Mutating a minibinder against a spider ARL2-binding protein

The target is ADP-ribosylation factor-like protein 2-binding protein from Entelegynae, possibly a single domain of it.

Target sequence: MATAEEDIVCISNNDCQFDTVIGYIEDIIIDPSFSKLQHNFMEKHYEKFEECEENKLEYINVFNAYTELIEKHIEASLLKRIPGFSMKEFLKDIANKQTELDGDVFDILVSFTDFISFKEMFLDYKAAKEGRTPDLSINCSKNG

Starting binder sequence: SEEEEEIIEEIRETARFRRANLSIIIRYVRENGPPSEEMKRRIRFVMFLFNIQLRVLRRRLNQ

A model of the two together, with the target as the first chain:
Amino acid sequence: MATAEEDIVCISNNDCQFDTVIGYIEDIIIDPSFSKLQHNFMEKHYEKFEECEENKLEYINVFNAYTELIEKHIEASLLKRIPGFSMKEFLKDIANKQTELDGDVFDILVSFTDFISFKEMFLDYKAAKEGRTPDLSINCSKNG
Amino acid sequence: SEEEEEIIEEIRETARFRRANLSIIIRYVRENGPPSEEMKRRIRFVMFLFNIQLRVLRRRLNQ
Repeated sequence: MATAEEDIVCISNNDCQFDTVIGYIEDIIIDPSFSKLQHNFMEKHYEKFEECEENKLEYINVFNAYTELIEKHIEASLLKRIPGFSMKEFLKDIANKQTELDGDVFDILVSFTDFISFKEMFLDYKAAKEGRTPDLSINCSKNG
Repeated sequence: SEEEEEIIEEIRETARFRRANLSIIIRYVRENGPPSEEMKRRIRFVMFLFNIQLRVLRRRLNQ
């Protein structure tokens, strides 16, 4: 009854749906309403971003608010094109297809941070040996 | 052209936005340790969208 149909449906629908959703996302991002949403968000929160190190918790709250705003916009736009679209299932598909990239991305971020810290420490050592206060030790910059 | 200048400015704005988000994430991880699975999901999705956005803008510029 369903054996051949189940096998075909599982393989074909997964790949076709994912590529179809990606194509729609490209269309959503090109539409001026998306850029306007991003611009309005920046204008609302932009001053918080320019303030140096002042409120770390506020920064992550702004990131989370942006993520929520964009997820809702994309989900609403996709539902207009695909009745019954499930954002939850799509996010699982992204995770499955990007598992290799996710590990590499976070490893790269950590390595880049470690490299920068190592480089800055070396430059600080050099400056101290030469009798200069390194400008790279800008933690005091908020004093003036 | 004016159209090309608009696309270039949109690329700059998008890149600036991506840098701001990465800066927040890097600072958060540095101070709080590895991100939770939910935070990783959010980061993954946001970076996925930036990648698509920049790709589309670059395609339009090369037209």

Every structure and binding outcome here is a computed prediction, and none has been measured.

Problem: What happens when the binder takes Glu13 to Gln in helix 1, with Arg41 to Leu and Phe48 to Tyr in helix 2?

Solution: The variant is a poorer predicted binder and cannot be placed reliably on the target. In the parent sequence, Glu13 hydrogen-bonds to target His39, Arg41 forms a salt bridge with target Glu71, and Phe48 rests against target Ile22 and Ile94. Removing charges or burying a hydroxyl could each be costly, but their effects cannot be separated.

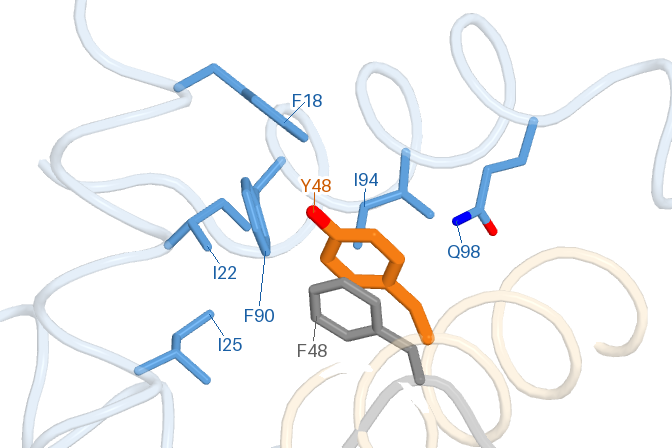
Phe48 to Tyr near target Ile22, Phe90 and Ile94, with the old side chain gray, the new one orange and target residues blue. These views use one predicted model apiece and draw its polar contacts as dashes; only those that persist from model to model count as bonds in the text.

Problem: How does the binder respond to Leu49 to His and Gln53 to Leu, both in helix 2?

Solution: The pair is computed to be unfavorable, with no dependable binding geometry. Leu49 lies loosely among target Ile25, Ile29, Ile70 and Ile74, a greasy setting for polar histidine. Leucine at binder position 53 also cannot make glutamine's hydrogen bond to target Gln38. Either change might contribute.

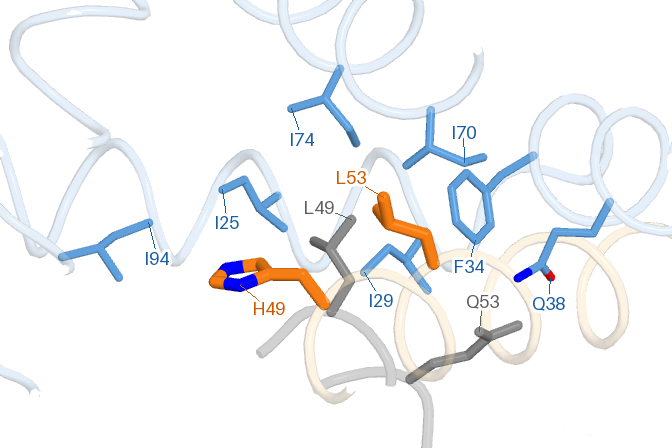
Leu49 to His and Gln53 to Leu, laid onto the earlier pose near target Ile25, Ile29, Gln38 and Ile70.

Problem: What does binder Leu49 to Glu do alone?

Solution: It is inferior by the score, and the pose is again uncertain. Although the leucine only brushes the target's isoleucines, a carboxylate there would probably lose its water without finding a partner. Light contact does not mean a position is free to change.

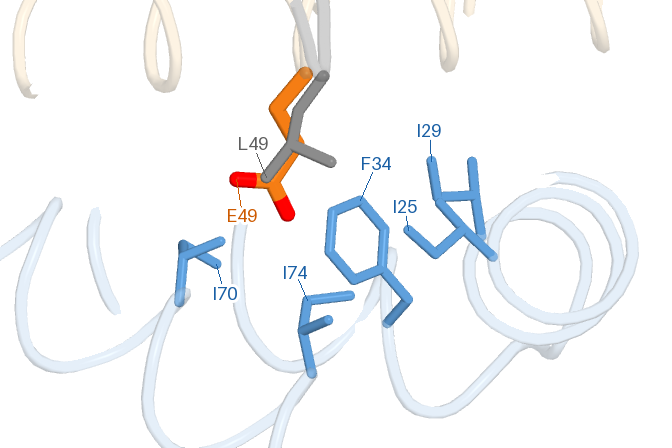
Leu49 to Glu, laid onto the earlier pose among target Ile25, Ile29, Ile70 and Ile74.

Problem: What about Phe45 to Tyr, in the binder's second helix?

Solution: This gives a poorer predicted binder with no trustworthy pose. Phe45 nestles against target Glu71, Met87, Leu91 and Ile94. Tyrosine adds only a hydroxyl, which suggests that this largely nonpolar pocket has little tolerance for extra length or polarity.

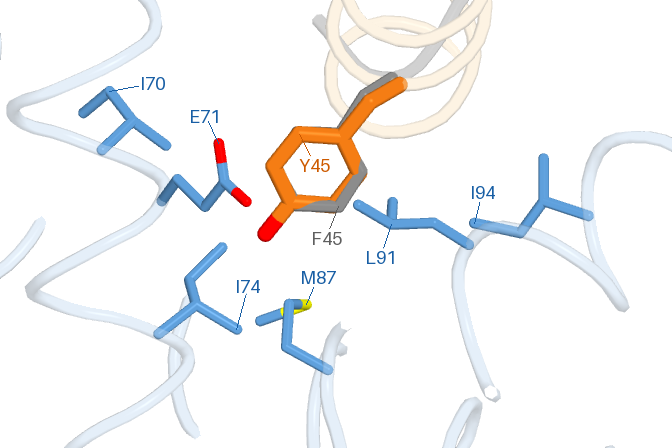
Phe45 to Tyr beside target Glu71, Met87, Leu91 and Ile94.

Problem: How do Asn21 to Met in binder helix 1 and Arg42 to Lys in helix 2 fare together?

Solution: They are computed to be favorable, and the variant becomes the parent sequence. Asn21 touched target Phe63, while methionine reaches Tyr66 as well, plausibly because a flexible nonpolar chain suits aromatic rings. Lys42 keeps arginine's contacts with target Phe63 and Thr67 and adds a hydrogen bond to Asn64. Binder Ile43 and Val46 also gain contacts with those rings. The two mutations share the credit.

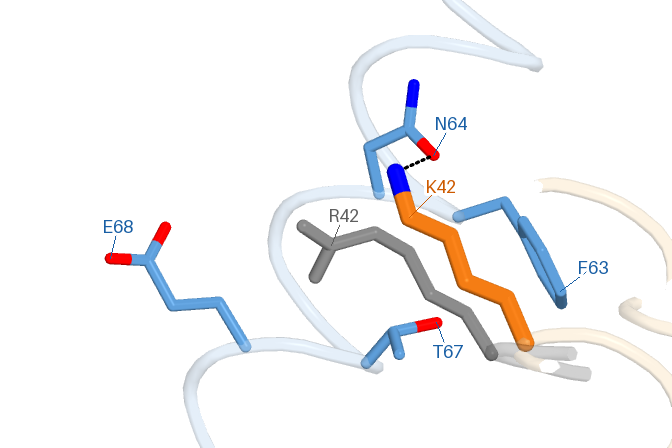
Arg42 to Lys beside target Phe63, Asn64 and Thr67.

Problem: What follows from Arg18 to Glu and Ile26 to Ala in binder helix 1, plus Ile52 to Leu in helix 2?

Solution: The variant is a better predicted binder, and all three mutations carry forward. Ile52 met target Ile22 and Ile29, whereas leucine lies along Ile25, Glu26 and Ile29, perhaps a better fit for its branching. Ala26 largely withdraws from target Leu109, which binder Leu22 now contacts. Position 18 has no steady target contact either way. The gain comes despite a lost salt bridge from binder Arg44 to target Asp102, and no mutation is isolated as its cause.

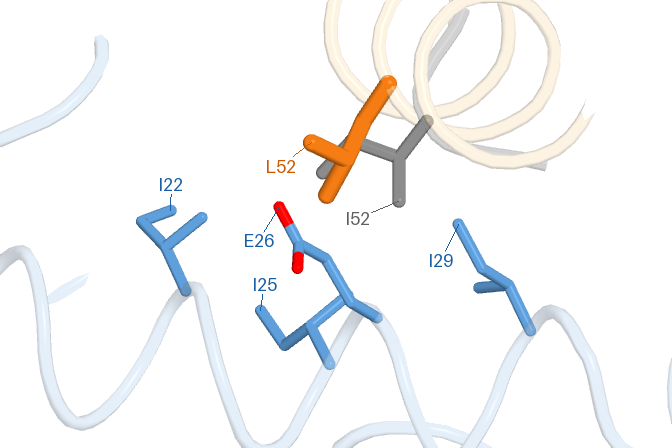
Ile52 to Leu against target Ile22, Ile25, Glu26 and Ile29.

Problem: What is the effect of Glu31 to Phe in binder helix 1, with Phe45 to Asn and Arg58 to Leu in helix 2?

Solution: The combination is computed to be strongly unfavorable. The binder shifts, with Phe31 meeting target Tyr59 where glutamate met Lys56, and Leu58 newly touching target Lys119. Asn45 retains only Leu91 from the target pocket that phenylalanine filled. Given the earlier tyrosine result, that small polar replacement is a likely culprit, though it is not tested alone.

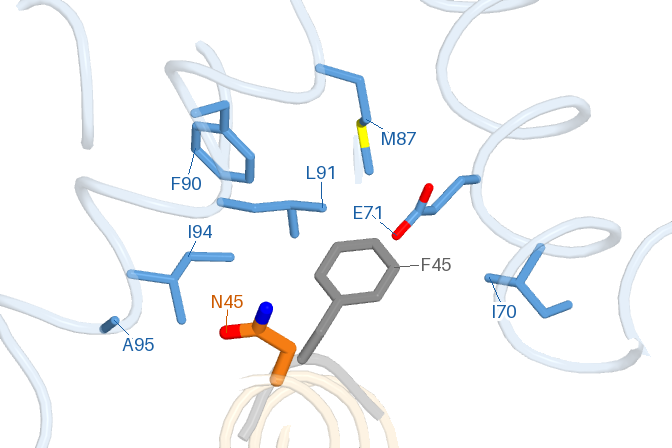
Phe45 to Asn near target Met87, Leu91 and Ile94.

Problem: How does the binder do with Arg16 to Trp and Leu22 to Glu in helix 1, and Lys42 to Phe in helix 2?

Solution: It is far inferior by the score, and no reliable pose emerges. Glu22 puts a charge where leucine touched target Leu109, and Phe42 cannot hydrogen-bond to target Asn64. Arg16 had no steady contact to lose, so tryptophan's part is unclear.

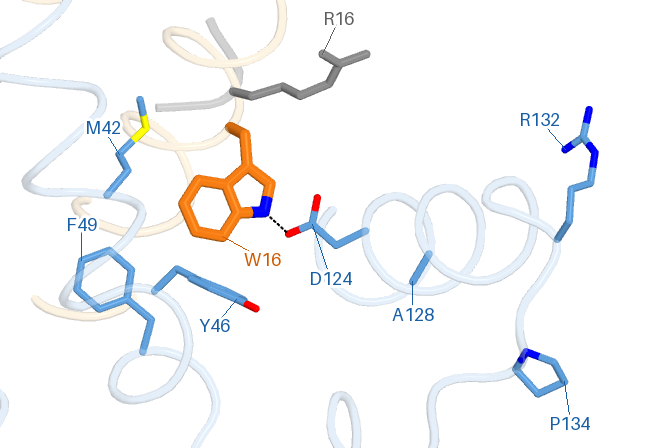
Arg16 to Trp near target Met42, Tyr46, Asp124 and Ala128.

Problem: What do Arg44 to Leu, Leu49 to Ile and Gln53 to Asn do to binder helix 2?

Solution: They make a much poorer predicted binder. The pose moves, and Leu44 keeps target Ala95 but trades Gln98 and Phe106 for Val105. Ile49 settles against target Ile74, while the shorter Asn53 loses the hydrogen bond to target Gln38. Binder Phe17 and Met39 lose contacts too, so the damage may reflect the overall shift.

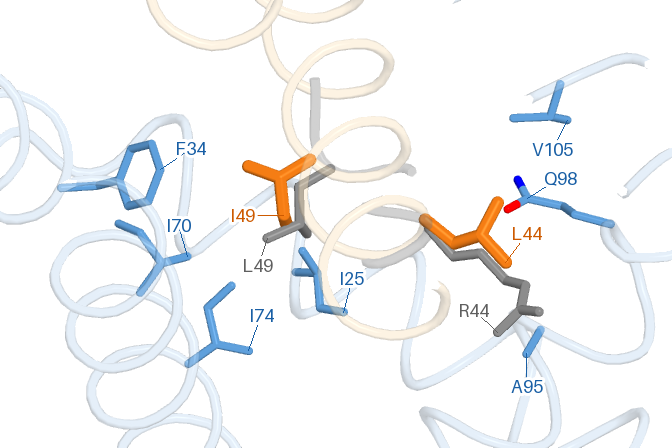
Arg44 to Leu and Leu49 to Ile near target Ile74, Ala95, Gln98 and Val105.

Problem: What happens with Arg16 to Ile alone, in binder helix 1?

Solution: The variant is superior by the score and becomes the parent sequence. Where arginine made no lasting contact, isoleucine sits against target Asp124 and Tyr125. A compact nonpolar side chain probably settles on this surface more readily than a long, mobile, charged one. Binder Arg27 also gains a salt bridge to target Glu53.

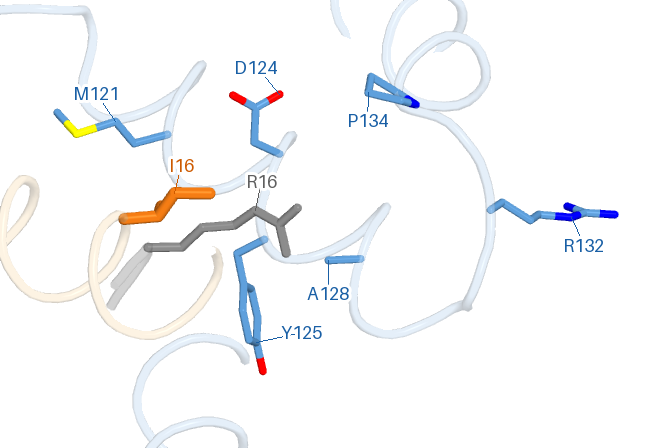
Arg16 to Ile beside target Met121, Asp124, Tyr125 and Ala128.

Problem: How does binder helix 1 take Phe17 to Met, Ser23 to Gly and Ile25 to Ala?

Solution: Predicted binding is about unchanged, so the parent sequence stays. Met17 keeps target Gln38 and Met42 but loses Tyr66, and Ala25 keeps target Phe63 but loses Leu109. Ser23 had only glancing contacts to give up. New contacts, from binder Arg19 to target Met121 and binder Ile24 to target Ile60 and Phe63, may compensate.

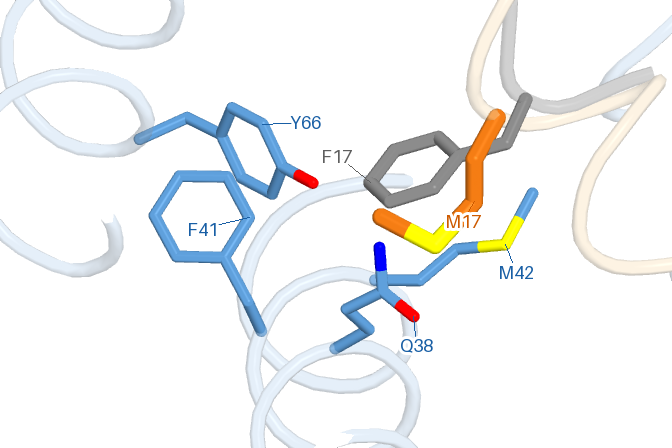
Phe17 to Met near target Gln38, Met42 and Tyr66.

Problem: What about Ala26 to Gln in binder helix 1 with Phe48 to Leu in helix 2?

Solution: The pair is computed to be roughly neutral and is not kept. Gln26 exchanges target Phe115 for Leu109 and Phe112. Leu48 loses target Phe90 but still reaches Ile22 and Ile94, suggesting that this site can accept a nonpolar side chain without a ring.

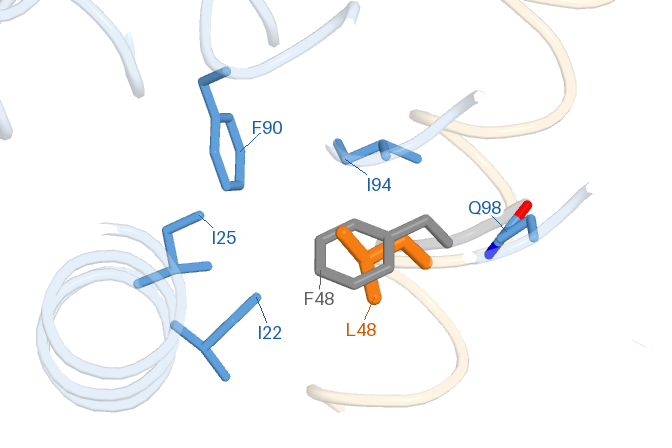
Phe48 to Leu near target Ile22, Phe90 and Ile94.

Problem: What comes of Ala20 to Trp in binder helix 1, Gly33 to Glu in the loop and Phe45 to Tyr in helix 2?

Solution: The result is a far poorer predicted binder. Ala20 sat against target Phe118, but bulky tryptophan lies among Phe41, Met42, Tyr46 and their neighbors in a shifted pose. Tyr45, already unfavorable alone, loses target Ile74 and Met87. Glu33, like glycine, has no steady target contact. Tryptophan's new contacts do not rescue the variant and may come from displacing the binder.

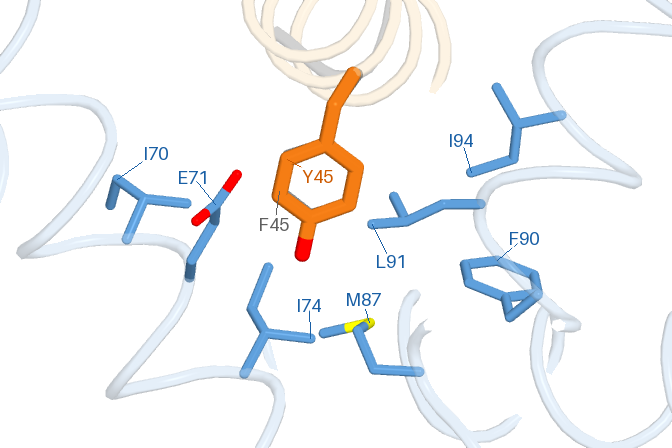
Phe45 to Tyr among target Glu71, Ile74, Met87, Leu91 and Ile94.

Problem: What does Val56 to Leu do, late in binder helix 2?

Solution: It is about level by the score, and valine stays. Leucine keeps target Glu26 and swaps Ile30 for Ile29, while binder Leu52 and Gln53 each give up a contact. The larger side chain seems merely to redistribute the packing.

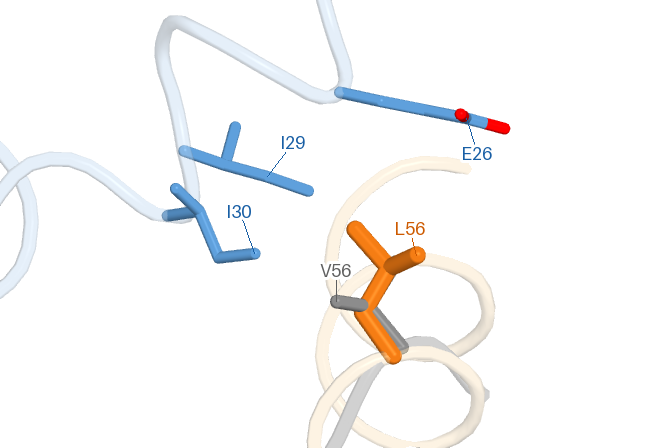
Val56 to Leu beside target Glu26, Ile29 and Ile30.

Problem: How do Ala26 to Leu in binder helix 1 and Gln53 to Thr in helix 2 compare with the parent sequence?

Solution: The variant is a comparable predicted binder and is not carried forward. The pose shifts, and Leu26 meets target Leu109 instead of Phe115. Thr53 only grazes target Ile29 and loses the hydrogen bond to Gln38. That bond therefore looks dispensable here, and its loss may not explain the earlier setbacks involving position 53.

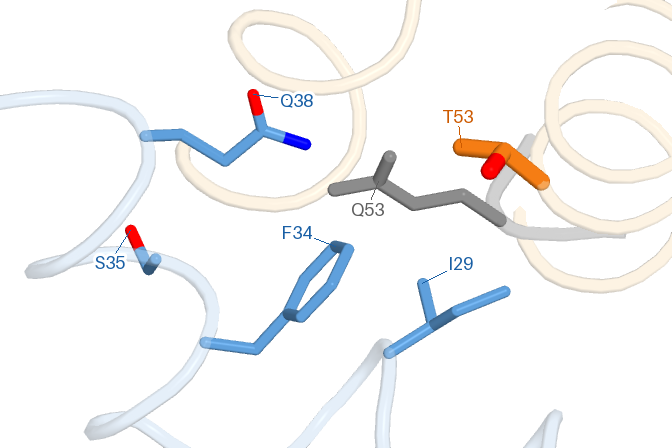
Gln53 to Thr near target Ile29, Phe34 and Gln38.

Problem: What happens with Ile16 to Glu and Ser23 to Thr in binder helix 1?

Solution: These mutations are computed to be highly unfavorable. Glu16 leaves target Asp124 and Tyr125 and only skims Met42, perhaps repelled by the aspartate. Thr23 loses serine's faint contacts around target Phe112 to Ile116. The earlier gain from isoleucine points toward position 16, though threonine may contribute.

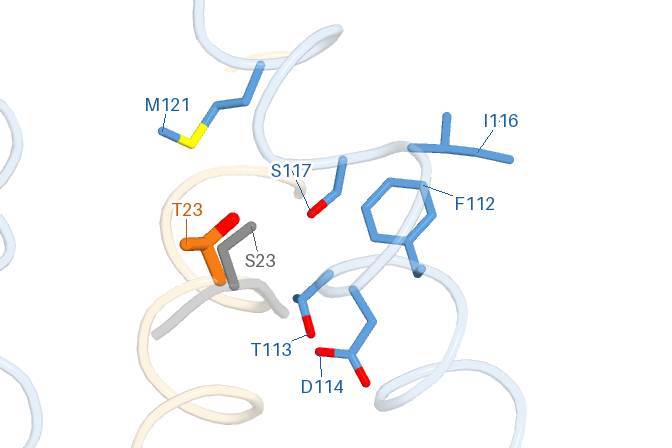
Ser23 to Thr near target Phe112, Asp114, Ile116 and Met121.

The best design carries Arg16 to Ile, Arg18 to Glu, Asn21 to Met, Ile26 to Ala, Arg42 to Lys and Ile52 to Leu. It is a far better predicted binder than the start, with a confidently modelled interface.

Final binder sequence: SEEEEEIIEEIRETAIFERAMLSIIARYVRENGPPSEEMKRKIRFVMFLFNLQLRVLRRRLNQ

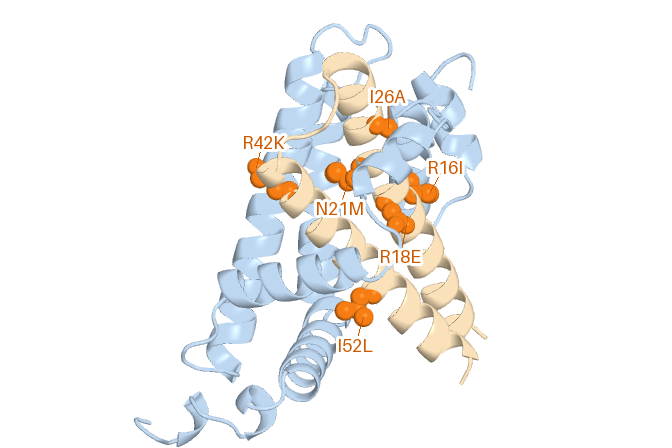
The whole final complex, with the target pale blue, the binder pale orange and side chains that differ from the start as orange spheres.

Against this target, the predictions favor nonpolar contacts along both binder helices. In helix 2, they favor phenylalanine at 45 for the pocket of target Met87, Leu91 and Ile94, with hydrophobic residues at 48, 49 and 52 facing the target's isoleucines. In helix 1, they favor isoleucine at 16 against target Tyr125 and, less directly, methionine at 21 against target Phe63 and Tyr66. Polar partners accompany this core, with binder Lys42 bonding to target Asn64, Arg41 to Glu71 and Arg27 to Glu53.

Binder positions 26 and 56 appear tolerant. The clearest things to avoid are tyrosine at 45 and glutamate at 49. Acidic residues at 16 or 22 and a bulky ring at 20 are also suspect, though they appear only alongside other mutations.